# Tuning a nanobody against HypA

The target is the bacterial hydrogenase maturation nickel metallochaperone HypA: MHETHLFKNILKYLEAEEKEASKKIAKIYVTISEFGTLTPEHFEDHCRETFSGTKWEDMDIEIDRIPFGPEFNITKIDFAN

The starting nanobody is: QVQLQESGGGLVQPGGSLRLSCSASGSDISNYRLGWYRQALGKQRELVANIAPSGRTRYIDSVKGRFTISRDNAKNMVYLQMNSLKPEDTAVYFCNARYQFKYPSSGNDNYWGQGTQVTVSS

Folding the sequences together gives this model.
């Protein structure tokens, strides 16, 4: 199931980014293609399932729909002070 | 479109208890992070406690073991049970609701109540 693979990769990426920055992640910015199979609603649901009970459960997520480009991308990360 | 209204504040002696309630209207709060903040006279507003959609809670150190945040999604309510109250807990307490997911074209994702006064003195 490619959504499971997607979220496994998201978790690995966020851990690596926190380790490199030595700061906790406060917000991520993502884009979701308008024409892919991933919808914002499905993404939100999977985020709730995946991040619940983790250190990122309170992380803010900004979602931008784009007409063209990758089905999913993390474009920016804001770290806590 | 979420409107929040606090209640349950008042005057209480040290060691006493109060239960704050926050009623939400306009939208279902099941997917919101809910919280209580407080602001004492002359100080900045500070977090007291929050509760995630999952039910996971967080507290500042000064209230751990004394305060309990809870939510009732069916009634669109969030509560703060405050026990063993101390004079330093005196403040205006504010209910907060924050949606985790923001869309660039959308409106406000962060909502505040008007506050309720809690005064702890002999």
């Amino acid at each position: 199931m490619h959504e499971t693979h997607l979220f496994k990769n998201i978790l690995k990426y966020l851990e690596a980014e926190e380790k490199e920055a030595s700061k906790k992640i406060a917000k991520i910015y993502v884009t979701i293609s308008e024409f892919g199979t991933l919808t914002p609603e499905h993404f939100e649901d999977h985020c709730r399932e995946t991040f619940s009970g983790t250190k990122w459960e309170d992380m803010d997520i900004e979602i931008d729909r784009i007409p063209f480009g990758p089905e999913f991308n993390i474009t920016k990360i804001d770290f806590a002070n | 479109q979420v409107q929040l209204q606090e209640s349950g504040g008042g005057l209480v002696q040290p060691g006493g208890s109060l239960r704050l309630s926050c009623s939400a209207s306009g939208s279902d709060i099941s997917n919101y992070r809910l919280g209580w903040y407080r602001q004492a006279l002359g100080k900045q507003r500070e977090l007291v406690a929050n509760i995630a959609p999952s039910g996971r809670t967080r507290y500042i150190d000064s209230v751990k073991g004394r305060f309990t945040i809870s939510r009732d999604n069916a009634k669109n309510m969030v509560y703060l049970q405050m026990n063993s109250l101390k004079p330093e807990d005196t403040a205006v307490y504010f209910c907060n609701a924050r949606y985790q997911f923001k869309y660039p074209s959308s409106g406000n994702d962060n909502y505040w109540g008007q506050g309720t006064q809690v005064t702890v003195s002999s």

Residues are numbered sequentially along each chain, not by an antibody scheme. The site on HypA spans a helical patch (P40, E44, C47, R48), a loop (E57 to M59) and a strand (D60 to D64), and it is largely acidic.

The nanobody's CDR3 pairs with that strand through the backbone of Q100 and K102, while its F101 and Y103 reach toward the helix. CDR2 meets the target loop, and CDR1 touches both loop and helix.

All structures and binding outcomes here are computed predictions, and none has been measured. Each mutant is compared with the template, meaning the best design so far. Substitutions are always in the nanobody, and the contact partners named for them belong to HypA.

## CDR3 along the target strand

K102->T/Y103->R/P104->R is predicted to leave affinity about as it is. T102 keeps the backbone hydrogen bonds to target I61 and I63. R103 forms salt bridges with E41 and E44 but gives up the tyrosine's packing on I63, a contact that nanobody F101 also loses. R104 adds a salt bridge to D64 and a backbone bond to I63. The new charge pairs may simply offset the lost packing, and the starting design remains the template.

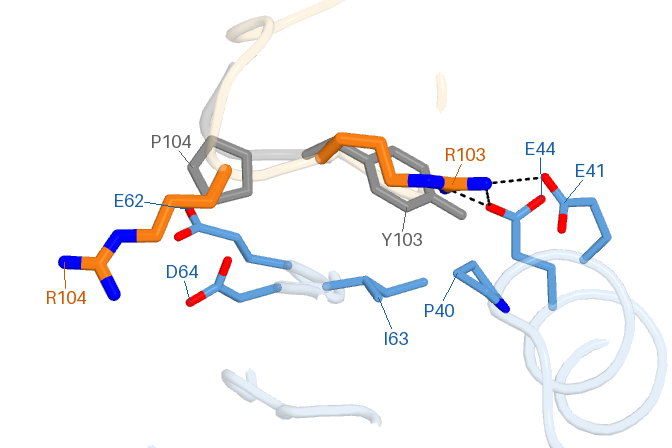
Y103->R and P104->R near target P40, E41, E44 and D64, with old side chains in gray, new ones in orange and target residues in blue. Dashes in these pictures mark polar contacts in a single prediction; a bond that most other predictions lack is treated as absent in the text.

After R98->L/P104->K, the nanobody likely binds much as before. L98 drops the salt bridge to target D60, while K104 makes one to D64 and bonds to the backbone of I63. One ion pair may be standing in for another, and neither substitution is kept.

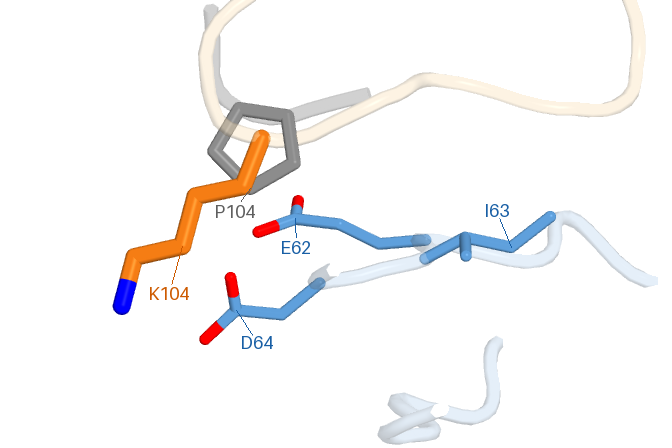
P104->K beside target E62, I63 and D64.

The predicted call for F101->W/Y103->D is a large loss. No reliable bound arrangement emerges. In the template, F101 nestles among target E44, C47, R48, I61 and I63, where tryptophan may be too bulky. Aspartate at 103 would also put a negative charge where tyrosine hydrogen-bonds to E44. Either could be responsible.

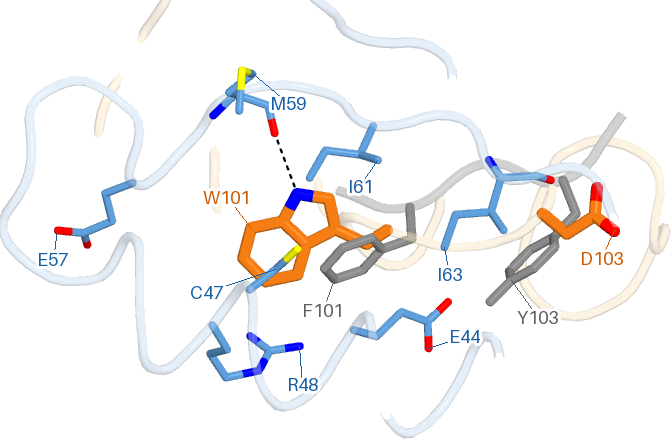
F101->W and Y103->D, shown with target E44, C47, R48, I61 and I63.

## The helix and its neighboring strand

If you make N31->D/Q100->R/K102->I, predicted binding goes up. D31 still rests against target R48 and now adds a salt bridge. R100 keeps the backbone pairing with I61, while its other hydrogen bond moves from the backbone of M59 to that of E57. I102 preserves the strand pairing and packs on E62, as suits a branched residue that favors strands. Nanobody A52 and S54 also gain contacts with the target loop. The credit cannot be divided, and all three substitutions enter the template.

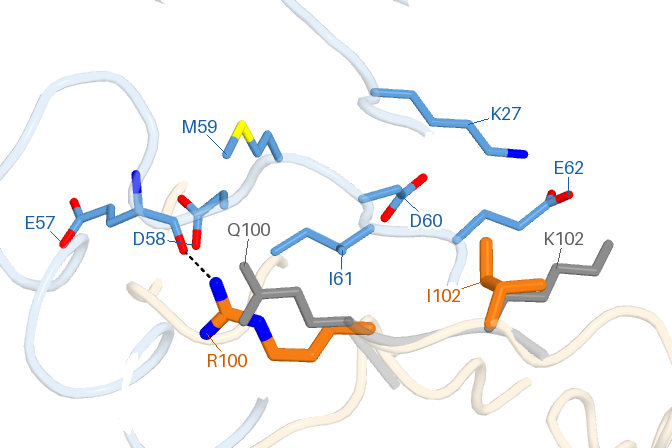
Q100->R and K102->I along target residues E57 to E62.

Modelled binding after D31->E/F101->Y/Y103->F is far worse than the template's. These conservative changes leave the complex without a trustworthy pose. E31 lengthens the side chain that pairs with target R48, Y101 brings a hydroxyl into a partly hydrophobic site, and F103 lacks the hydroxyl that bonds to E44. The fit here may be sensitive to small changes.

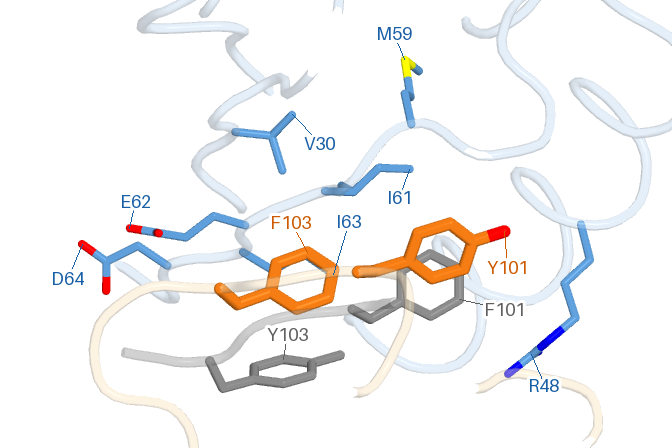
F101->Y and Y103->F laid onto the template's pose, near target R48, M59, I61 and I63.

## Around target E57 to D64

Predicted engagement of HypA by R98->W/R100->K falls sharply. The mutant cannot be placed with confidence. W98 removes the salt bridge to target D60 and adds bulk. K100 keeps its charge but lacks arginine's broad hydrogen-bonding group, which may matter for reaching the backbone of E57.

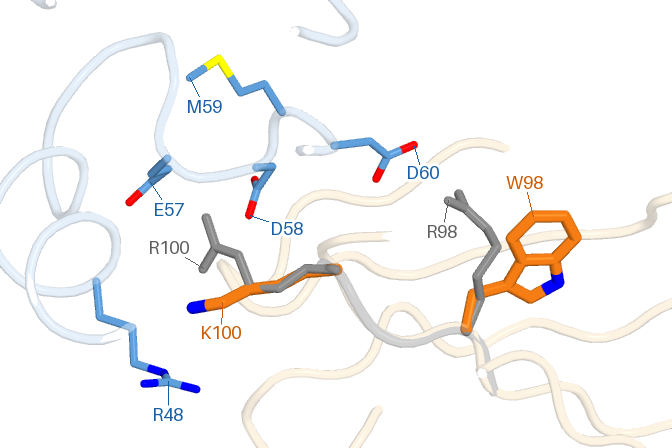
R98->W and R100->K laid onto the template's pose, beside target E57 to D60.

R98->K/Y99->W/P104->R is expected to weaken affinity. K98 only grazes target D60, and W99 scarcely reaches E44 and R48, to which the tyrosine was hydrogen-bonded. R104 again gains the D64 salt bridge and I63 backbone bond, apparently too little to compensate.

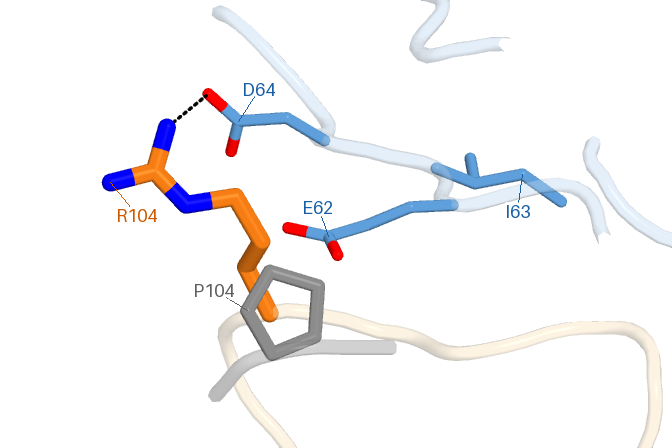
P104->R against target E62, I63 and D64.

After R100->T/I102->W, the nanobody likely binds far more loosely. Its position on HypA becomes uncertain. Threonine is probably too short to reach the backbone of target E57, and tryptophan may crowd the spot where isoleucine lies against E62.

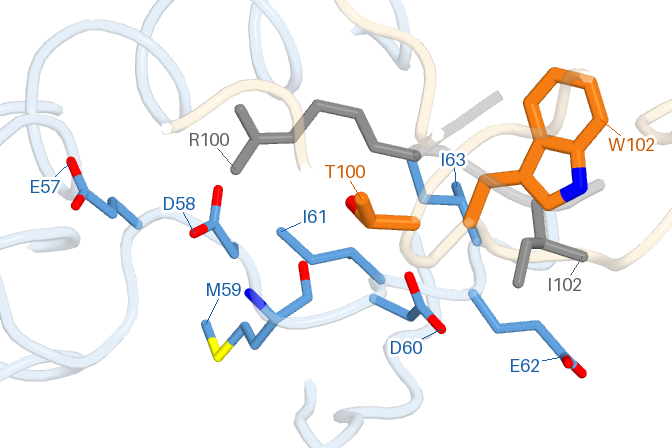
R100->T and I102->W laid onto the template's pose, along target E57 to I63.

## CDR2, the acidic loop and CDR3

The computed call for R56->Y/R100->L is a large loss. No dependable complex is found. Y56 gives up a salt bridge to target D58, and the L100 side chain cannot hydrogen-bond to E57. Removing positive charge at both positions plausibly suits this acidic loop poorly.

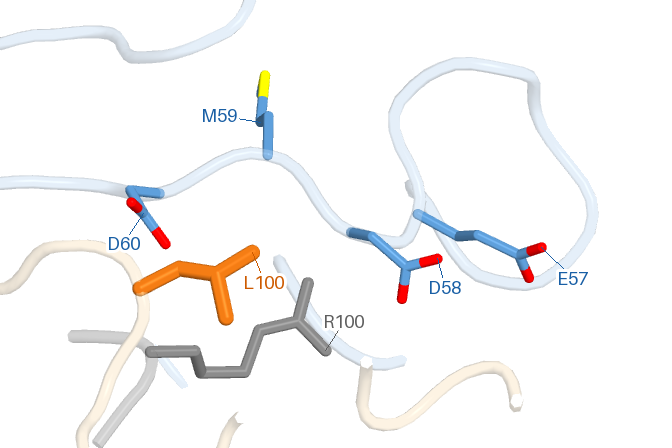
R100->L laid onto the template's pose, next to target E57 to D60.

If you make R56->K/P104->V, modelled binding goes up. R56 paired with target D58 but also sat near the like-charged K24. K56 pairs with E57 instead, without that unfavorable neighbor. V104 extends packing from E62 to D64 and, having the backbone NH that proline lacks, bonds to I63. Either change could explain the gain, and both join the template.

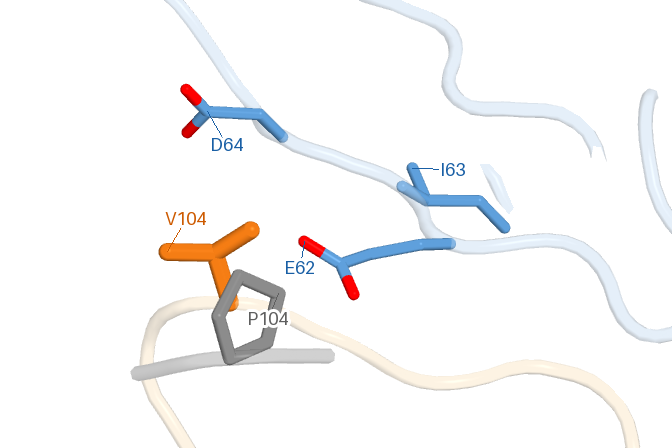
P104->V alongside target E62, I63 and D64.

Predicted binding after Y99->S/V104->P is better than the template's. S99 abandons the tyrosine's hydrogen bonds to target E44 and R48 and makes no lasting contact. The restored P104 packs on E62 and D64 but loses the I63 backbone bond. Elsewhere, nanobody P53 gains packing on D58, while F101 loses it on I63. These contacts do not explain the improvement, though proline may help by stiffening CDR3. This mutant becomes the template.

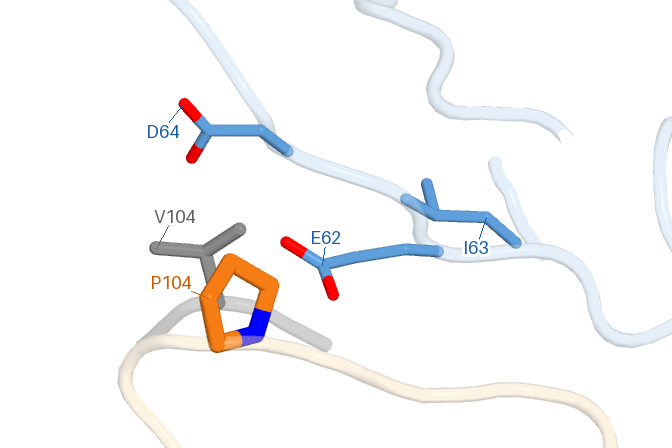
V104->P by target E62, I63 and D64.

## Contacts with target R48 and I63

Engagement by K56->R/F101->L is predicted to drop steeply. No convincing pose remains. K56 only brushes target E57 and D58 in this template, and arginine served there in earlier ones. Suspicion therefore falls on L101, which may fill the space among E44, C47, R48 and I61 less well than a flat ring.

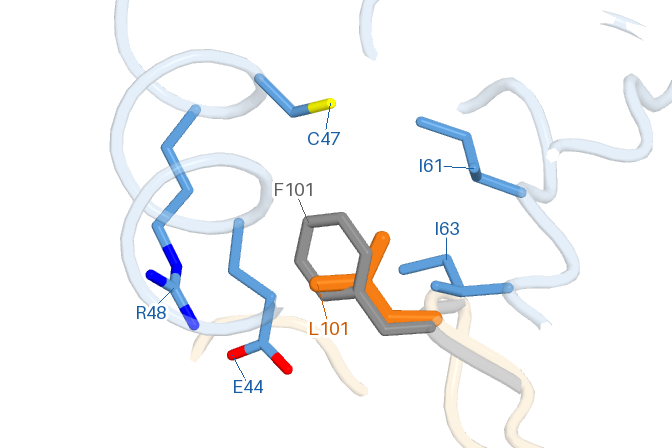
F101->L amid target E44, C47, R48, I61 and I63.

D31->P/P104->I greatly weakens predicted affinity. P31 loses the salt bridge to target R48 and hardly touches it. I104 keeps the packing on E62 and D64 and adds the I63 backbone bond, much as valine did. Proline in CDR1 thus seems the likelier cause, through lost charge or an altered loop shape.

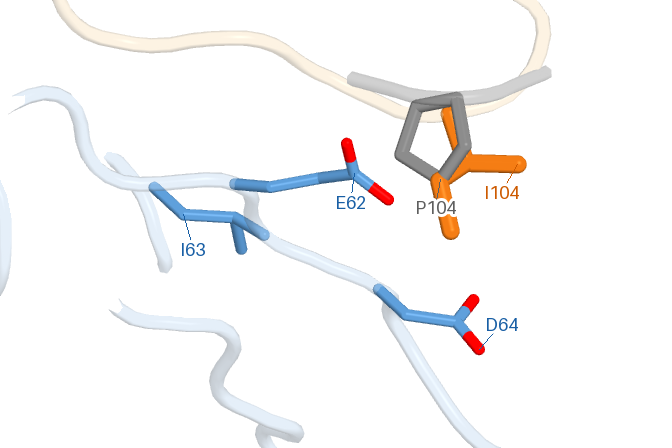
P104->I next to target E62, I63 and D64.

After F101->H/I102->Y, the nanobody likely binds much more loosely. Its placement is again unreliable. Histidine offers a smaller, more polar ring to the site around target C47 and I61, while tyrosine adds bulk beside E62, in the middle of the strand pairing.

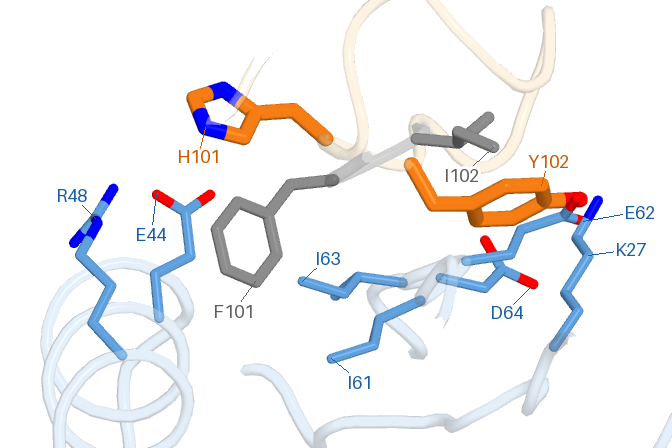
F101->H and I102->Y laid onto the template's pose, near target E44, R48 and I61 to D64.

## The flanks of the interface

The predicted call for A52->P/Y103->P is a large loss. The model yields no credible bound pose. P103 removes the ring that packs on target P40 and I63 and the hydroxyl that bonds to E44. P52, directly before nanobody P53, could distort CDR2 where it rests on D58.

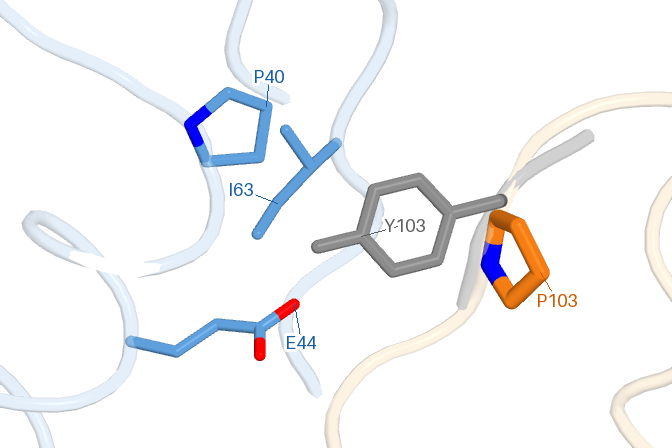
Y103->P with target P40, E44 and I63.

If you make R33->H/P53->Y/R98->Y, expected binding goes far down. No well-defined complex results. R33 and R98 both form salt bridges with target D60 in the template, so this mutant strips that aspartate of its partners. Y53 also puts a large ring where proline sits against D58.

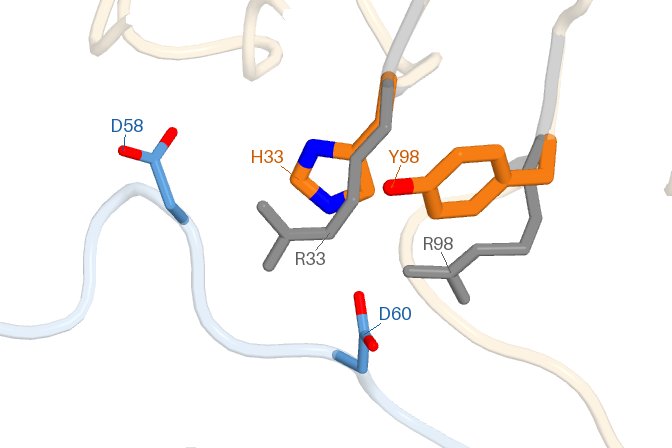
R33->H and R98->Y laid onto the template's pose, facing target D58 and D60.

## What HypA wants from a binder

The best design carries N31->D/R56->K/Y99->S/Q100->R/K102->I. It is predicted to bind far better than the starting nanobody, with a moderately confident interface.

Its sequence is: QVQLQESGGGLVQPGGSLRLSCSASGSDISDYRLGWYRQALGKQRELVANIAPSGKTRYIDSVKGRFTISRDNAKNMVYLQMNSLKPEDTAVYFCNARSRFIYPSSGNDNYWGQGTQVTVSS

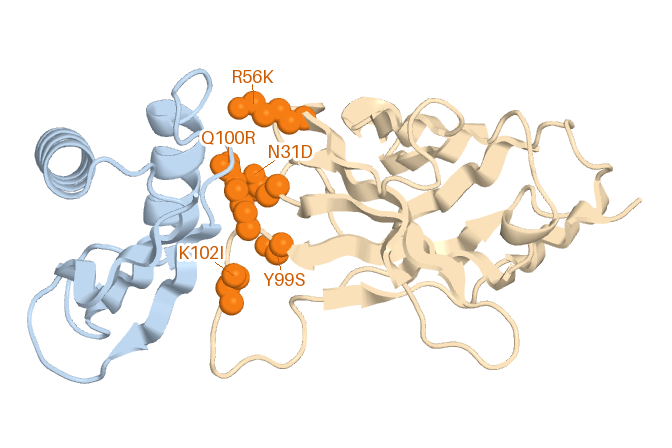
The final complex, with HypA in pale blue, the nanobody in pale orange and side chains that differ from the start as orange spheres.

Because substitutions always came in groups, preferences at single positions are inferences. The predictions favor a CDR3 whose backbone pairs with target I61 and I63. Along it, they favor arginine at 100 to reach the E57 backbone, phenylalanine at 101 between helix and strand, isoleucine at 102 against E62, and tyrosine at 103 for P40, E44 and I63. Position 99 can be small, and proline suits 104, where an extra backbone bond or salt bridge brings no consistent benefit.

Around this core, the predictions favor matched charges: nanobody D31 opposite target R48, and nanobody R33 and R98 opposite target D60. In CDR2, the compact A52, P53 and S54 lie against the acidic loop, with lysine at 56 nearby.

They argue against replacing F101, since every mutant that does so fares far worse, as does every mutant that replaces R100. They also discourage large aromatics at 98 or 102, proline at 31, and aspartate, phenylalanine or proline at 103.